# Mutating a minibinder against an archaeal tRNA methyltransferase

The target comes from tRNA(Phe) 7-((3-amino-3-carboxypropyl)-4-demethylwyosine(37)-N(4))-methyltransferase 1 of Pyrococcus abyssi: MRFTENFERAKKEALISLEIALRRGEVDEDIIPLLKKINEKPNYFTTSSCSGRISIMEMPDFGDKVNAKWLGKWHREVSLDEVLEAIRKHREGQLWLLVRSPILHVGARTLEDGIKLLNLGVSCGFKYSNIKSISDRKLIVEIRSTERLDALLGENGEILVSDDYMRKLVEIANAQVRRFKRKLKRFEERIEEL

The starting binder has 69 residues: DDFEDFQEYAEELPELIKKYKGDKIAFKAIFQIIILLFDAVKDSDMSDEEKEELMKLLIDIMKFYDENR

Co-folded model of the target and the binder:
Amino acid sequence: MRFTENFERAKKEALISLEIALRRGEVDEDIIPLLKKINEKPNYFTTSSCSGRISIMEMPDFGDKVNAKWLGKWHREVSLDEVLEAIRKHREGQLWLLVRSPILHVGARTLEDGIKLLNLGVSCGFKYSNIKSISDRKLIVEIRSTERLDALLGENGEILVSDDYMRKLVEIANAQVRRFKRKLKRFEERIEEL
Amino acid sequence: DDFEDFQEYAEELPELIKKYKGDKIAFKAIFQIIILLFDAVKDSDMSDEEKEELMKLLIDIMKFYDENR
Repeated sequence: MRFTENFERAKKEALISLEIALRRGEVDEDIIPLLKKINEKPNYFTTSSCSGRISIMEMPDFGDKVNAKWLGKWHREVSLDEVLEAIRKHREGQLWLLVRSPILHVGARTLEDGIKLLNLGVSCGFKYSNIKSISDRKLIVEIRSTERLDALLGENGEILVSDDYMRKLVEIANAQVRRFKRKLKRFEERIEEL
Repeated sequence: DDFEDFQEYAEELPELIKKYKGDKIAFKAIFQIIILLFDAVKDSDMSDEEKEELMKLLIDIMKFYDENR
């Protein structure tokens, strides 16, 4: 069957790409066990992943992500001091604190395998999961969580928020990281149900 | 070829609709699959005749989906 041949080739290519990324240290270490468990399933393979992050970004103009600079980026909870150290680098444009949730892209062999994976993801708390794409070669499921924070911190080198407000933002950002880490752990533990 | 691949996907859907009737998350996924197949057929390199045949099949599947919603 044409889809079966295409799936096996796509999975082989994805596993090679993952092995290269692992050897280069380009994969978030905390999700490696999850990626391994998914790829051990004969009907699934991973293509891209992000374990979620807190970041401090400087953007020259509103929405200009092309010229944005990372002043700090963490795939974990952060201290206020780490955040304060990052924002000291702010010189121009808009300074943002961002939280972005985990996103996994997983190829599924059949439509039913995709449905099963989507159900599992949603039941683990990845409520923004969807069927990402269908092609003549593979079905891609997006496993996506709900955590998001976009907070303006400053502009043109000036910090616009108080220290107390910053402390609160860091607390909220860290709470969101704890939430998506729990969701990732539940998903990893339940992969065997696939 | 592209036609047979899309046809095979589409032909799987009636049994999945029956099997997952009453499962809200699965039905949302099935709906997304149907919509994505419409888009994929529209954007494919297939002939107009092949596209029309697949569109008719997908329309019938959407009707069946609606009857089992």

The site on the target spans a helix bearing Leu111, Glu112, Ile115 and Asn119, a strand running from Asn130 to Ser135, the loop residue Asp136, and the N-terminal Met1, Arg2 and Phe3. The binder meets it with two helices.

All structures and binding effects here are inferred by computation, not observed in experiments. Each mutant is compared with the template, the best design so far. From here on, residues belong to the binder unless marked as the target's.

## p.Asp1Ser and p.Asp5Ala

Asp1, at the binder's tip, grazes target Arg2. Asp5, in helix 1, forms a salt bridge with that arginine and rests on target Phe3. What do these mutations do to the strength of the complex?

Prediction: They strengthen it, and this mutant becomes the template.

Ser1 makes a backbone hydrogen bond to target Arg2, while Ala5 sits against target Phe3 and Asp136. Removing negative charge near that aspartate may outweigh the lost salt bridge.

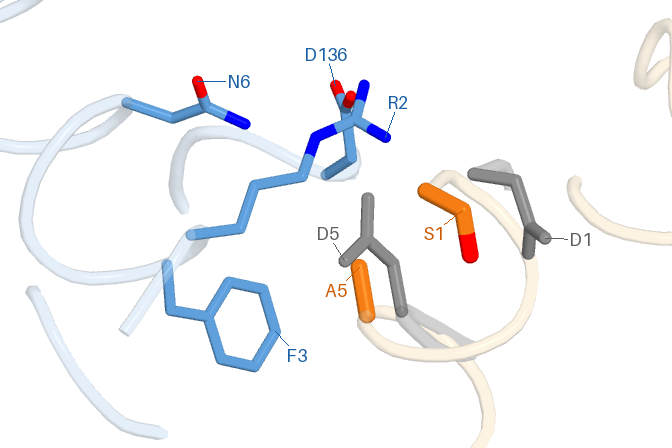
p.Asp5Ala and p.Asp1Ser, with old side chains in gray, new ones in orange, and target Arg2, Phe3, Asn6 and Asp136 in blue. Dashes in these pictures mark polar contacts in a single prediction; the description keeps to bonds found in a majority of the models.

## p.Ala5His and p.Ile33Phe

Ala5 touches target Phe3 and Asp136, and Ile33, in helix 2, nestles among target Leu111, Ile115 and Ile131. If this mutant were made, would it lose grip?

Prediction: Yes, its grip would loosen.

His5 hydrogen-bonds to target Glu5, and Phe33 meets target Leu111, Ile134 and Leu139. The binder shifts, suggesting that one or both rings are too bulky for the previous fit.

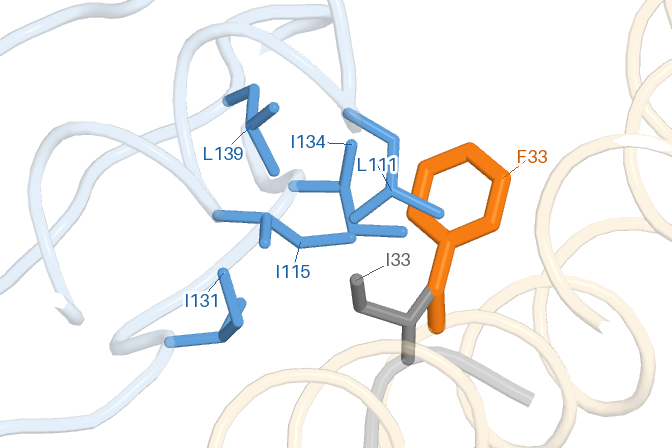
p.Ile33Phe with target Leu111, Ile115, Ile131, Ile134 and Leu139.

## p.Ser1Asp, p.Glu15Arg and p.Ala26Ser

Ser1 bonds through its backbone to target Arg2, Glu15 in helix 1 has no lasting partner, and Ala26 in helix 2 brushes target Ile115 and Asn119. Does this mutant show enhanced affinity over the template?

Prediction: Yes, enhanced. All three mutations carry forward.

Arg15 forms a salt bridge with target Glu112, and Ser26 hydrogen-bonds to target Asn119, which Asp23 releases. Either new pairing could explain the gain, while the restored Asp1 makes little contact.

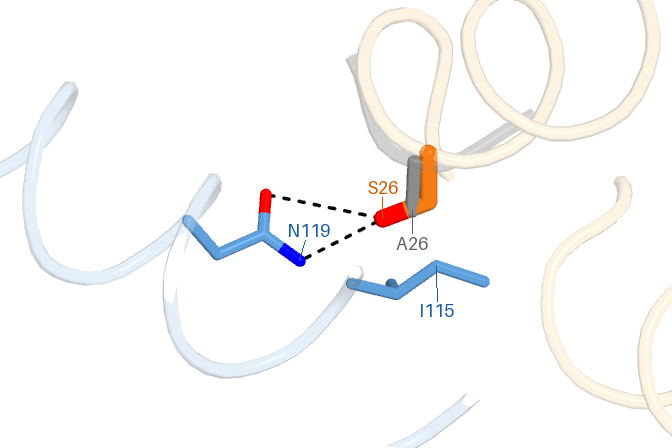
p.Ala26Ser beside target Ile115 and Asn119.

## p.Tyr20Val and p.Leu37Trp

Tyr20, in helix 1, hydrogen-bonds to target Glu112 and leans on target Ile115. Leu37, in helix 2, rests on target Ile134. What does replacing both do to the complex?

Prediction: It weakens it.

Val20 has no stable contact, and Trp37 only skims target Ile134. Valine lacks tyrosine's reach and hydroxyl, and tryptophan's extra bulk apparently offers nothing in return.

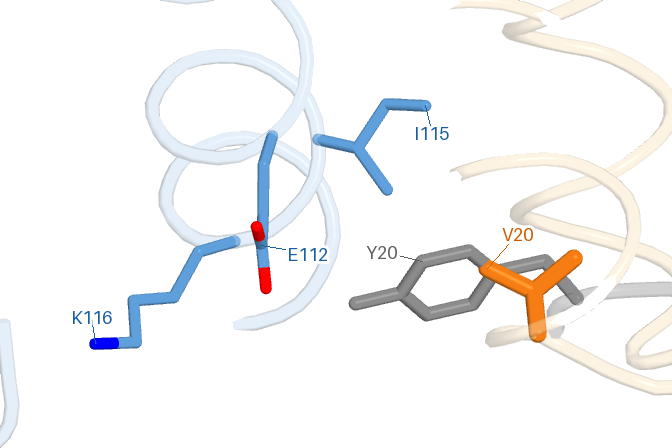
p.Tyr20Val with target Glu112, Ile115 and Lys116.

## p.Leu13Phe and p.Ile33Val

Leu13, in helix 1, shares target Leu111 with Ile33, which also touches target Ile115 and Ile131. Would this mutant lose grip?

Prediction: Yes, its grip would loosen greatly.

Phe13 still meets target Leu111, while Val33 trades target Ile115 for Leu139. Glu12 also loses a bond to the target backbone. This hydrophobic patch seems sensitive to side-chain shape.

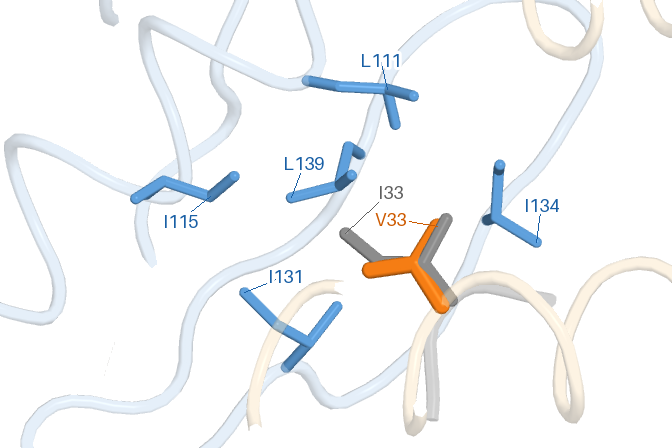
p.Ile33Val among target Leu111, Ile115, Ile131, Ile134 and Leu139.

## p.Ala5Asn and p.Ser26Thr

Ala5 lies against target Phe3 and Asp136, and Ser26 bonds to target Asn119. Do these somewhat larger side chains enhance affinity?

Prediction: No, they diminish it.

Both keep their partners. Asn5 adds a bond to the backbone of target Asp136, and Thr26 reaches target Ile115. However, Tyr9 loses its bond to target Ser135 and Tyr20 leaves target Ile115, so the added bulk may disturb neighbors.

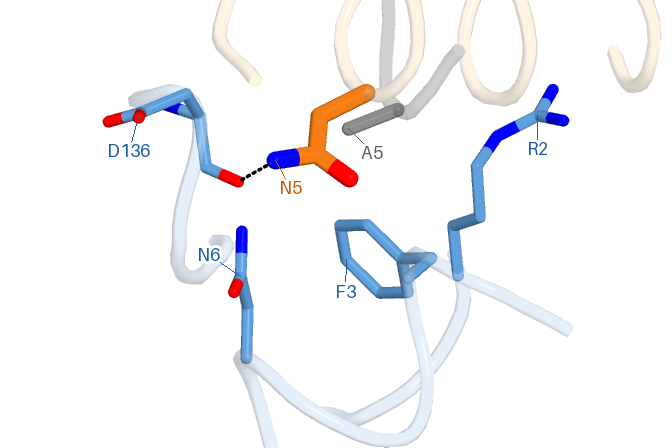
p.Ala5Asn with target Arg2, Phe3, Asn6 and Asp136.

## p.Glu12Trp, p.Asp23Ser and p.Gln32Met

Glu12, in helix 1, hydrogen-bonds to the backbone of target Leu111 and Glu112. Loop residue Asp23 grazes target Asn119, and Gln32 in helix 2 brushes target Asn130 and Ile131. What happens to the strength of the complex?

Prediction: It falls sharply.

Trp12 and Met32 find no lasting partners, Ser23 stays marginal, and Arg15 loses its salt bridge. Glu12 probably caps the start of the target helix by accepting bonds from exposed backbone NH groups, which tryptophan's side chain cannot do.

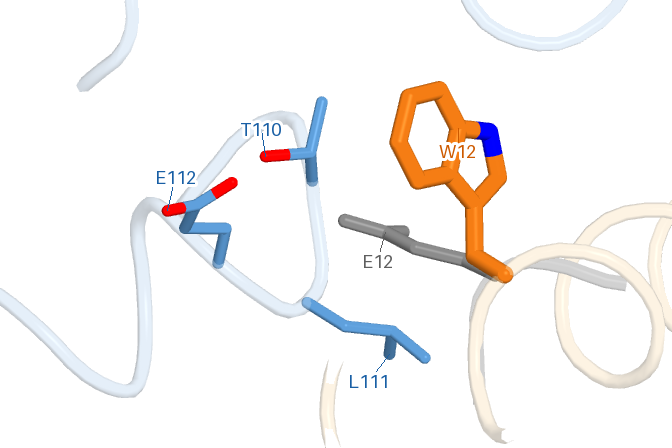
p.Glu12Trp with target Thr110, Leu111 and Glu112.

## p.Tyr9Leu, p.Glu12Met and p.Ser26Phe

Tyr9, in helix 1, touches target Phe3, Leu111 and Ile134 and bonds to the backbone of target Ser135. Glu12 bonds to the target helix backbone, and Ser26 to target Asn119. Would this mutant lose grip?

Prediction: Yes, by a wide margin.

Leu9 touches target Phe3 and Leu111, Met12 meets target Thr110 and Leu111, and Phe26 covers target Ile115 and Asn119. All three positions lose their hydrogen bonds, and nonpolar contact apparently cannot compensate.

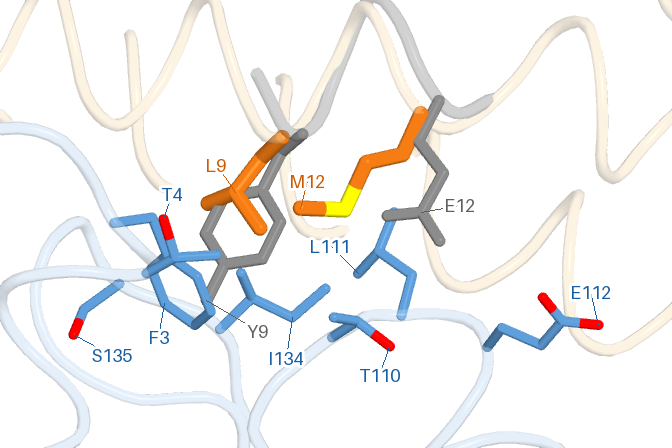
p.Tyr9Leu and p.Glu12Met with target Phe3, Thr110, Leu111, Glu112, Ile134 and Ser135.

## p.Tyr9Gln and p.Arg15Glu

Tyr9 spans target Phe3, Leu111 and Ile134 while bonding to target Ser135, and Arg15 pairs with target Glu112. Does this mutant show enhanced affinity?

Prediction: Yes, enhanced. It becomes the new template.

Gln9 keeps the backbone bond and the contacts with target Phe3 and Ile134, and Asp2 gains a salt bridge to target Arg2. Glu15 has no steady partner, so its former bridge looks dispensable. Glutamine may supply tyrosine's hydrogen bond with an easier fit.

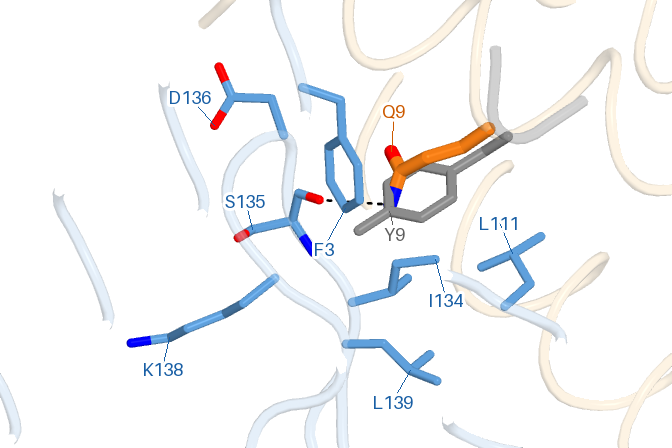
p.Tyr9Gln with target Phe3, Leu111, Ile134 and Ser135.

## p.Glu12Leu, p.Tyr20Asn and p.Asp23Leu

Glu12 bonds to the backbone of target Leu111 and Glu112, Tyr20 holds target Glu112 and Ile115, and Asp23 skims target Asn119. What do these mutations do to the complex?

Prediction: They weaken it severely.

The binder can no longer be placed reliably, so its contacts are unknown. Losing two hydrogen-bonding anchors on the same target helix is a plausible cause.

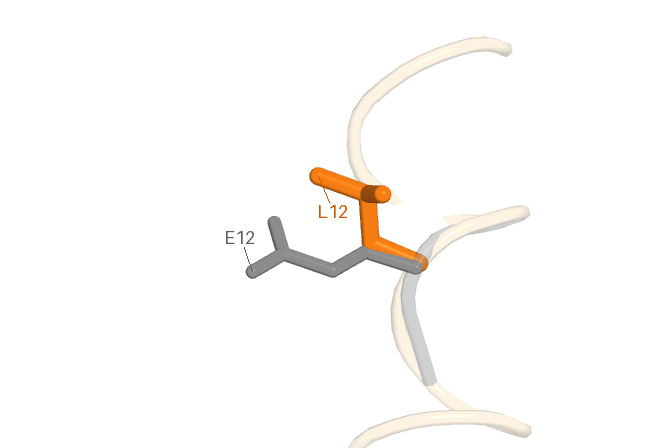
p.Glu12Leu, with the old binder overlaid on the new pose and no target residue near enough to draw.

## p.Asp1His, p.Glu8Asn and p.Ile25Leu

Asp1 sits near the like-charged target Asp136. Glu8, in helix 1, bonds to the backbone of target Met1, Arg2 and Phe3. Ile25, in helix 2, grazes target Leu118, Asn119 and Val122. Would this mutant lose grip?

Prediction: No, its grip would stay about the same.

Leu25 settles more closely against those same neighbors, while His1 only brushes target Asn6 and Asn8 skims target Phe3. Gains and losses may cancel, and the template stays.

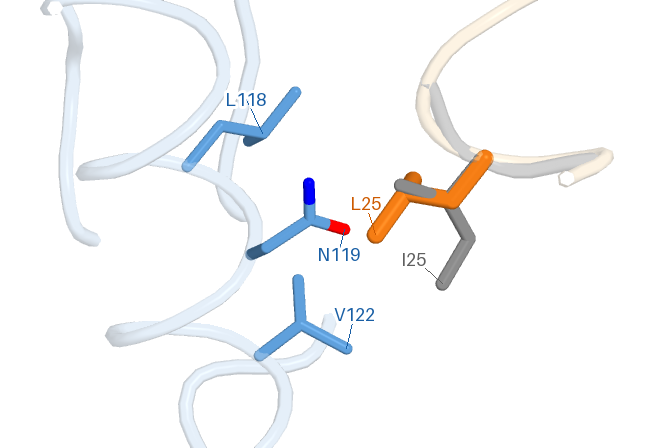
p.Ile25Leu beside target Leu118, Asn119 and Val122.

## p.Asp1Ser and p.Glu8Gly

These mutations remove Asp1's charge near target Asp136 and the Glu8 side chain that bonds to the target's first three residues. Is affinity enhanced?

Prediction: No, it is comparable, and the template is kept.

Ser1 grazes target Arg2, Gly8 makes no stable contact, and Asp2 loses its salt bridge. These bonds may be worth little, perhaps because water competes for them near the chain ends.

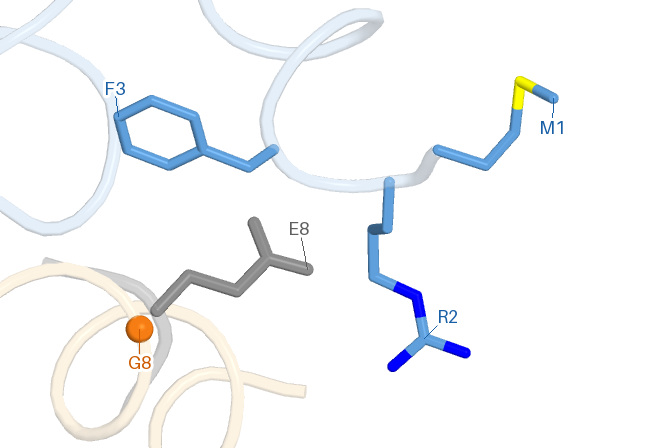
p.Glu8Gly with target Met1, Arg2 and Phe3.

## p.Phe6Arg and p.Gln32Phe

Phe6, in helix 1, lies against target Ser135 and Asp136, while Gln32 lightly touches target Asn130 and Ile131. What does this pair do to the strength of the complex?

Prediction: It weakens it greatly.

No dependable binding arrangement emerges. Replacing a packed ring with a charge may be responsible, although Phe32 could also interfere.

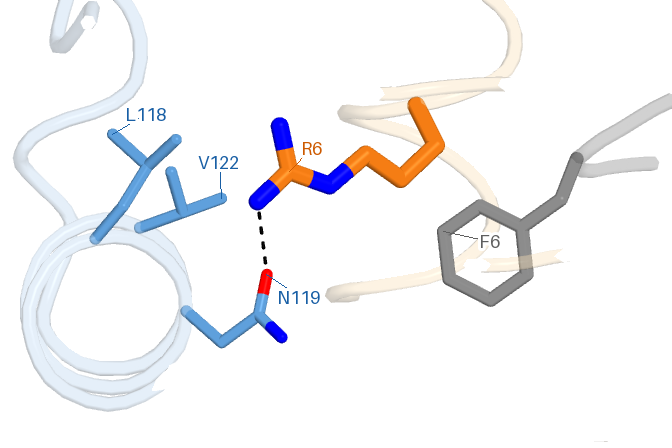
p.Phe6Arg, with the old binder overlaid on the new pose near target Leu118, Asn119 and Val122.

## p.Asp2Glu, p.Glu4Ala and p.Glu8Trp

Asp2, in the opening loop, pairs with target Arg2 and makes a backbone bond to target Asp136. Glu4, in helix 1, touches the same arginine, and Glu8 bonds to the target's N-terminal backbone. Would this mutant lose grip?

Prediction: Yes, its grip would loosen.

Glu2 lies against the like-charged target Asp136, Ala4 loses contact, and Trp8 merely brushes target Arg2. Ala5 and Gln9 also come away from target Phe3, which may be the costlier change.

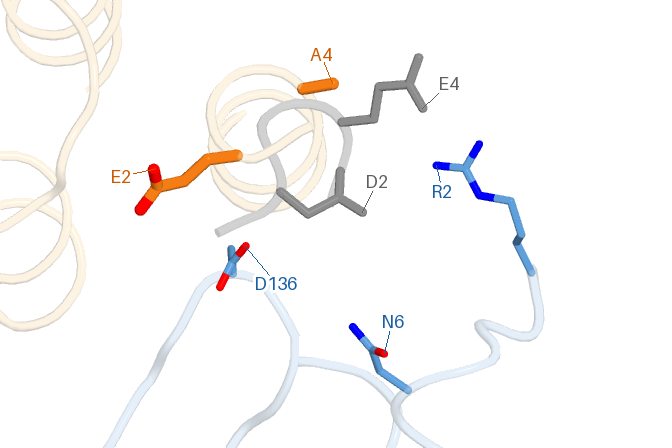
p.Asp2Glu and p.Glu4Ala with target Arg2, Asn6 and Asp136.

## p.Glu4Asp and p.Glu8Asp

Glu4 rests on target Arg2, and Glu8 reaches the backbone of target Met1 through Phe3. Does shortening both acids enhance affinity?

Prediction: No, it diminishes it.

Asp4 takes over the salt bridge to target Arg2 from Asp2, and Asp8 scarcely reaches target Met1. The Gly8 mutant tolerates similar losses, so the contacts do not readily explain this result.

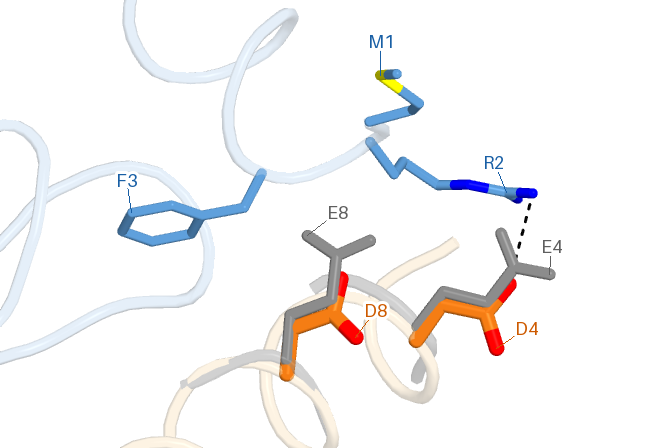
p.Glu8Asp and p.Glu4Asp with target Met1, Arg2 and Phe3.

## p.Glu12Ser and p.Tyr20Arg

Glu12 bonds to the backbone of target Leu111 and Glu112, and Tyr20 engages target Glu112 and Ile115. What do these polar replacements do to the complex?

Prediction: They weaken it drastically.

The binder's position becomes uncertain. Serine is probably too short to stand in for glutamate, and arginine brings no rescue despite the target's nearby negative charge.

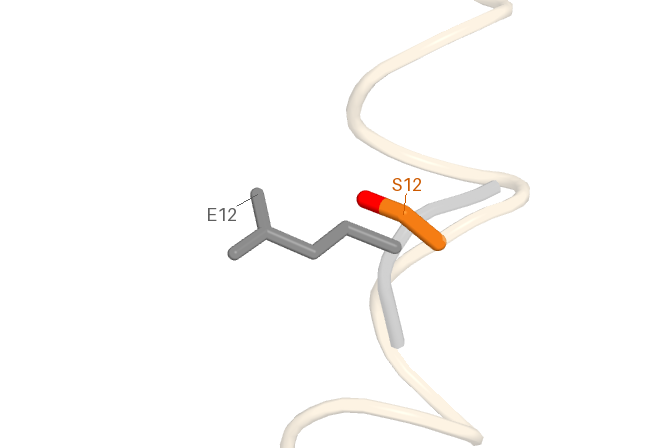
p.Glu12Ser, with the old binder superimposed on the new pose and no target residue within drawing range.

## p.Asp2Tyr, p.Glu8Phe and p.Gln32Thr

Asp2 links target Arg2 and Asp136, Glu8 bonds to the target's N-terminal backbone, and Gln32 skims target Asn130 and Ile131. Would this mutant lose grip?

Prediction: No, its grip would be much the same. The template stands.

Tyr2 rests on target Asp136, Phe8 rests on target Met1, and Thr32 grazes target Ile131. Ring packing may replace the modest contribution of the lost polar bonds.

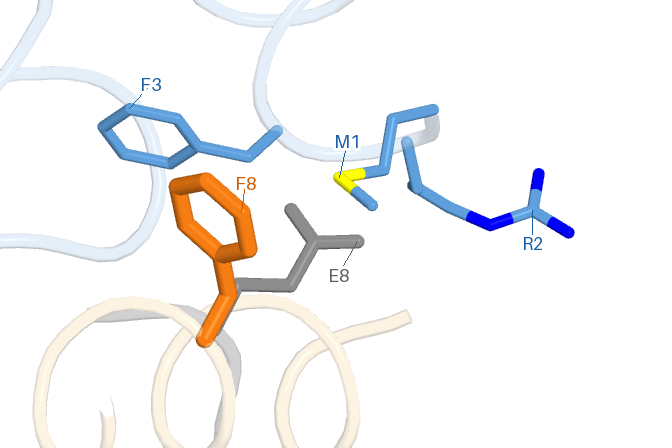
p.Glu8Phe beside target Met1, Arg2 and Phe3.

## p.Asp1Ile, p.Asp2Gln and p.Glu12Leu

Asp1 lies near target Asp136, Asp2 pairs with target Arg2, and Glu12 bonds to the target helix backbone. Does removing all three charges enhance affinity?

Prediction: No, affinity is diminished.

Ile1 finds target Met1 and Gln2 touches target Asp136, but Leu12 has no steady partner. Since positions 1 and 2 tolerate other replacements, losing Glu12 is the likeliest cause.

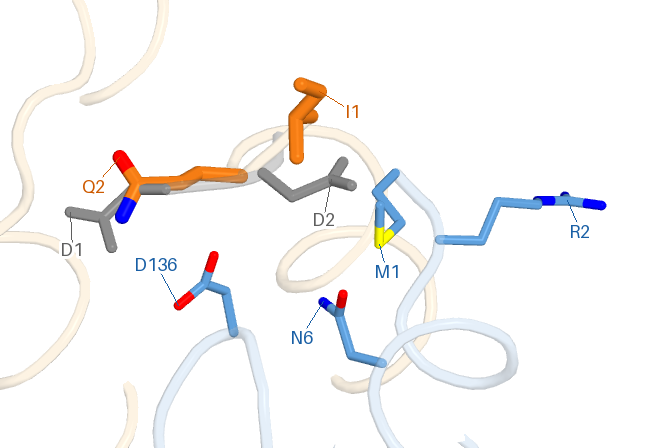
p.Asp2Gln and p.Asp1Ile with target Met1, Arg2, Asn6 and Asp136.

## p.Leu16Lys and p.Leu37Phe

Leu16, in helix 1, presses against target Leu111 and Glu112, and Leu37 against target Ile134. What do these mutations do to the strength of the complex?

Prediction: They reduce it greatly.

The model gives no trustworthy placement. Lysine may put a charge into the hydrophobic patch, and phenylalanine may fit poorly against the target strand.

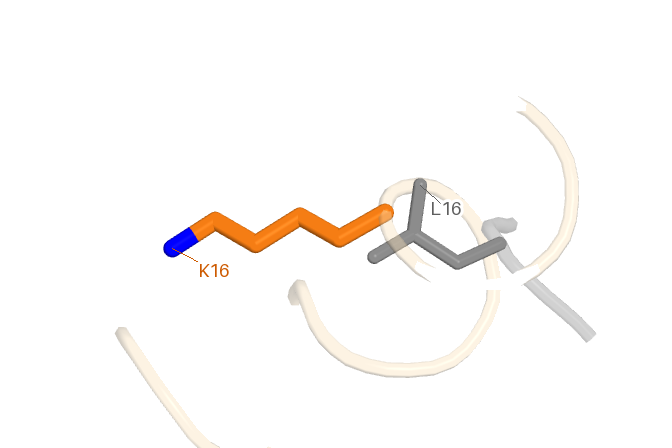
p.Leu16Lys, with the old binder laid over the new pose and no target residue close enough to show.

## The final design: p.Asp5Ala, p.Tyr9Gln and p.Ala26Ser

The best design is the template made by p.Tyr9Gln and p.Arg15Glu: DDFEAFQEQAEELPELIKKYKGDKISFKAIFQIIILLFDAVKDSDMSDEEKEELMKLLIDIMKFYDENR

Positions 1 and 15 are back to their starting residues, leaving three net mutations. The design is predicted to bind far better than the starting binder, and its interface is modelled with confidence.

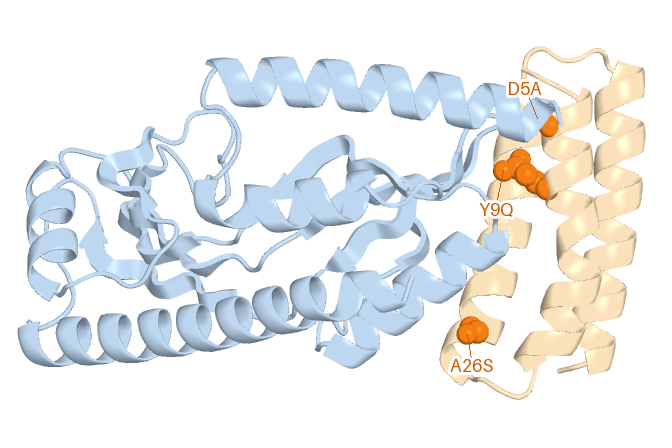
The final complex, with the target in pale blue, the binder in pale orange, and side chains that differ from the start as orange spheres.

## What this target wants from a binder

Every mutant combines mutations, so the role of any single position is an inference. The predictions favor an aliphatic center, with Leu13, Leu16, Ile30, Ile33, Leu36 and Leu37 covering target Leu111, Ile115, Ile131 and Ile134. Positions 30 and 36 are untested.

Around that center, they favor hydrogen-bonding side chains of suitable reach: Glu12 for the backbone of target Leu111 and Glu112, Gln9 for the backbone of target Ser135, Tyr20 for target Glu112, and Ser26 for target Asn119. Near target Asp136, they favor a small, uncharged Ala5 and the ring of Phe6. Positions 1, 2, 8 and 15 allow more variety, and the salt bridges from positions 2, 5 and 15 appear expendable.

The changes to avoid are replacing Glu12 or Tyr20, resizing Ile33, enlarging Ala5 or Ser26, and putting rings or charge into the aliphatic center. Every mutant that includes one of these is predicted to bind more weakly.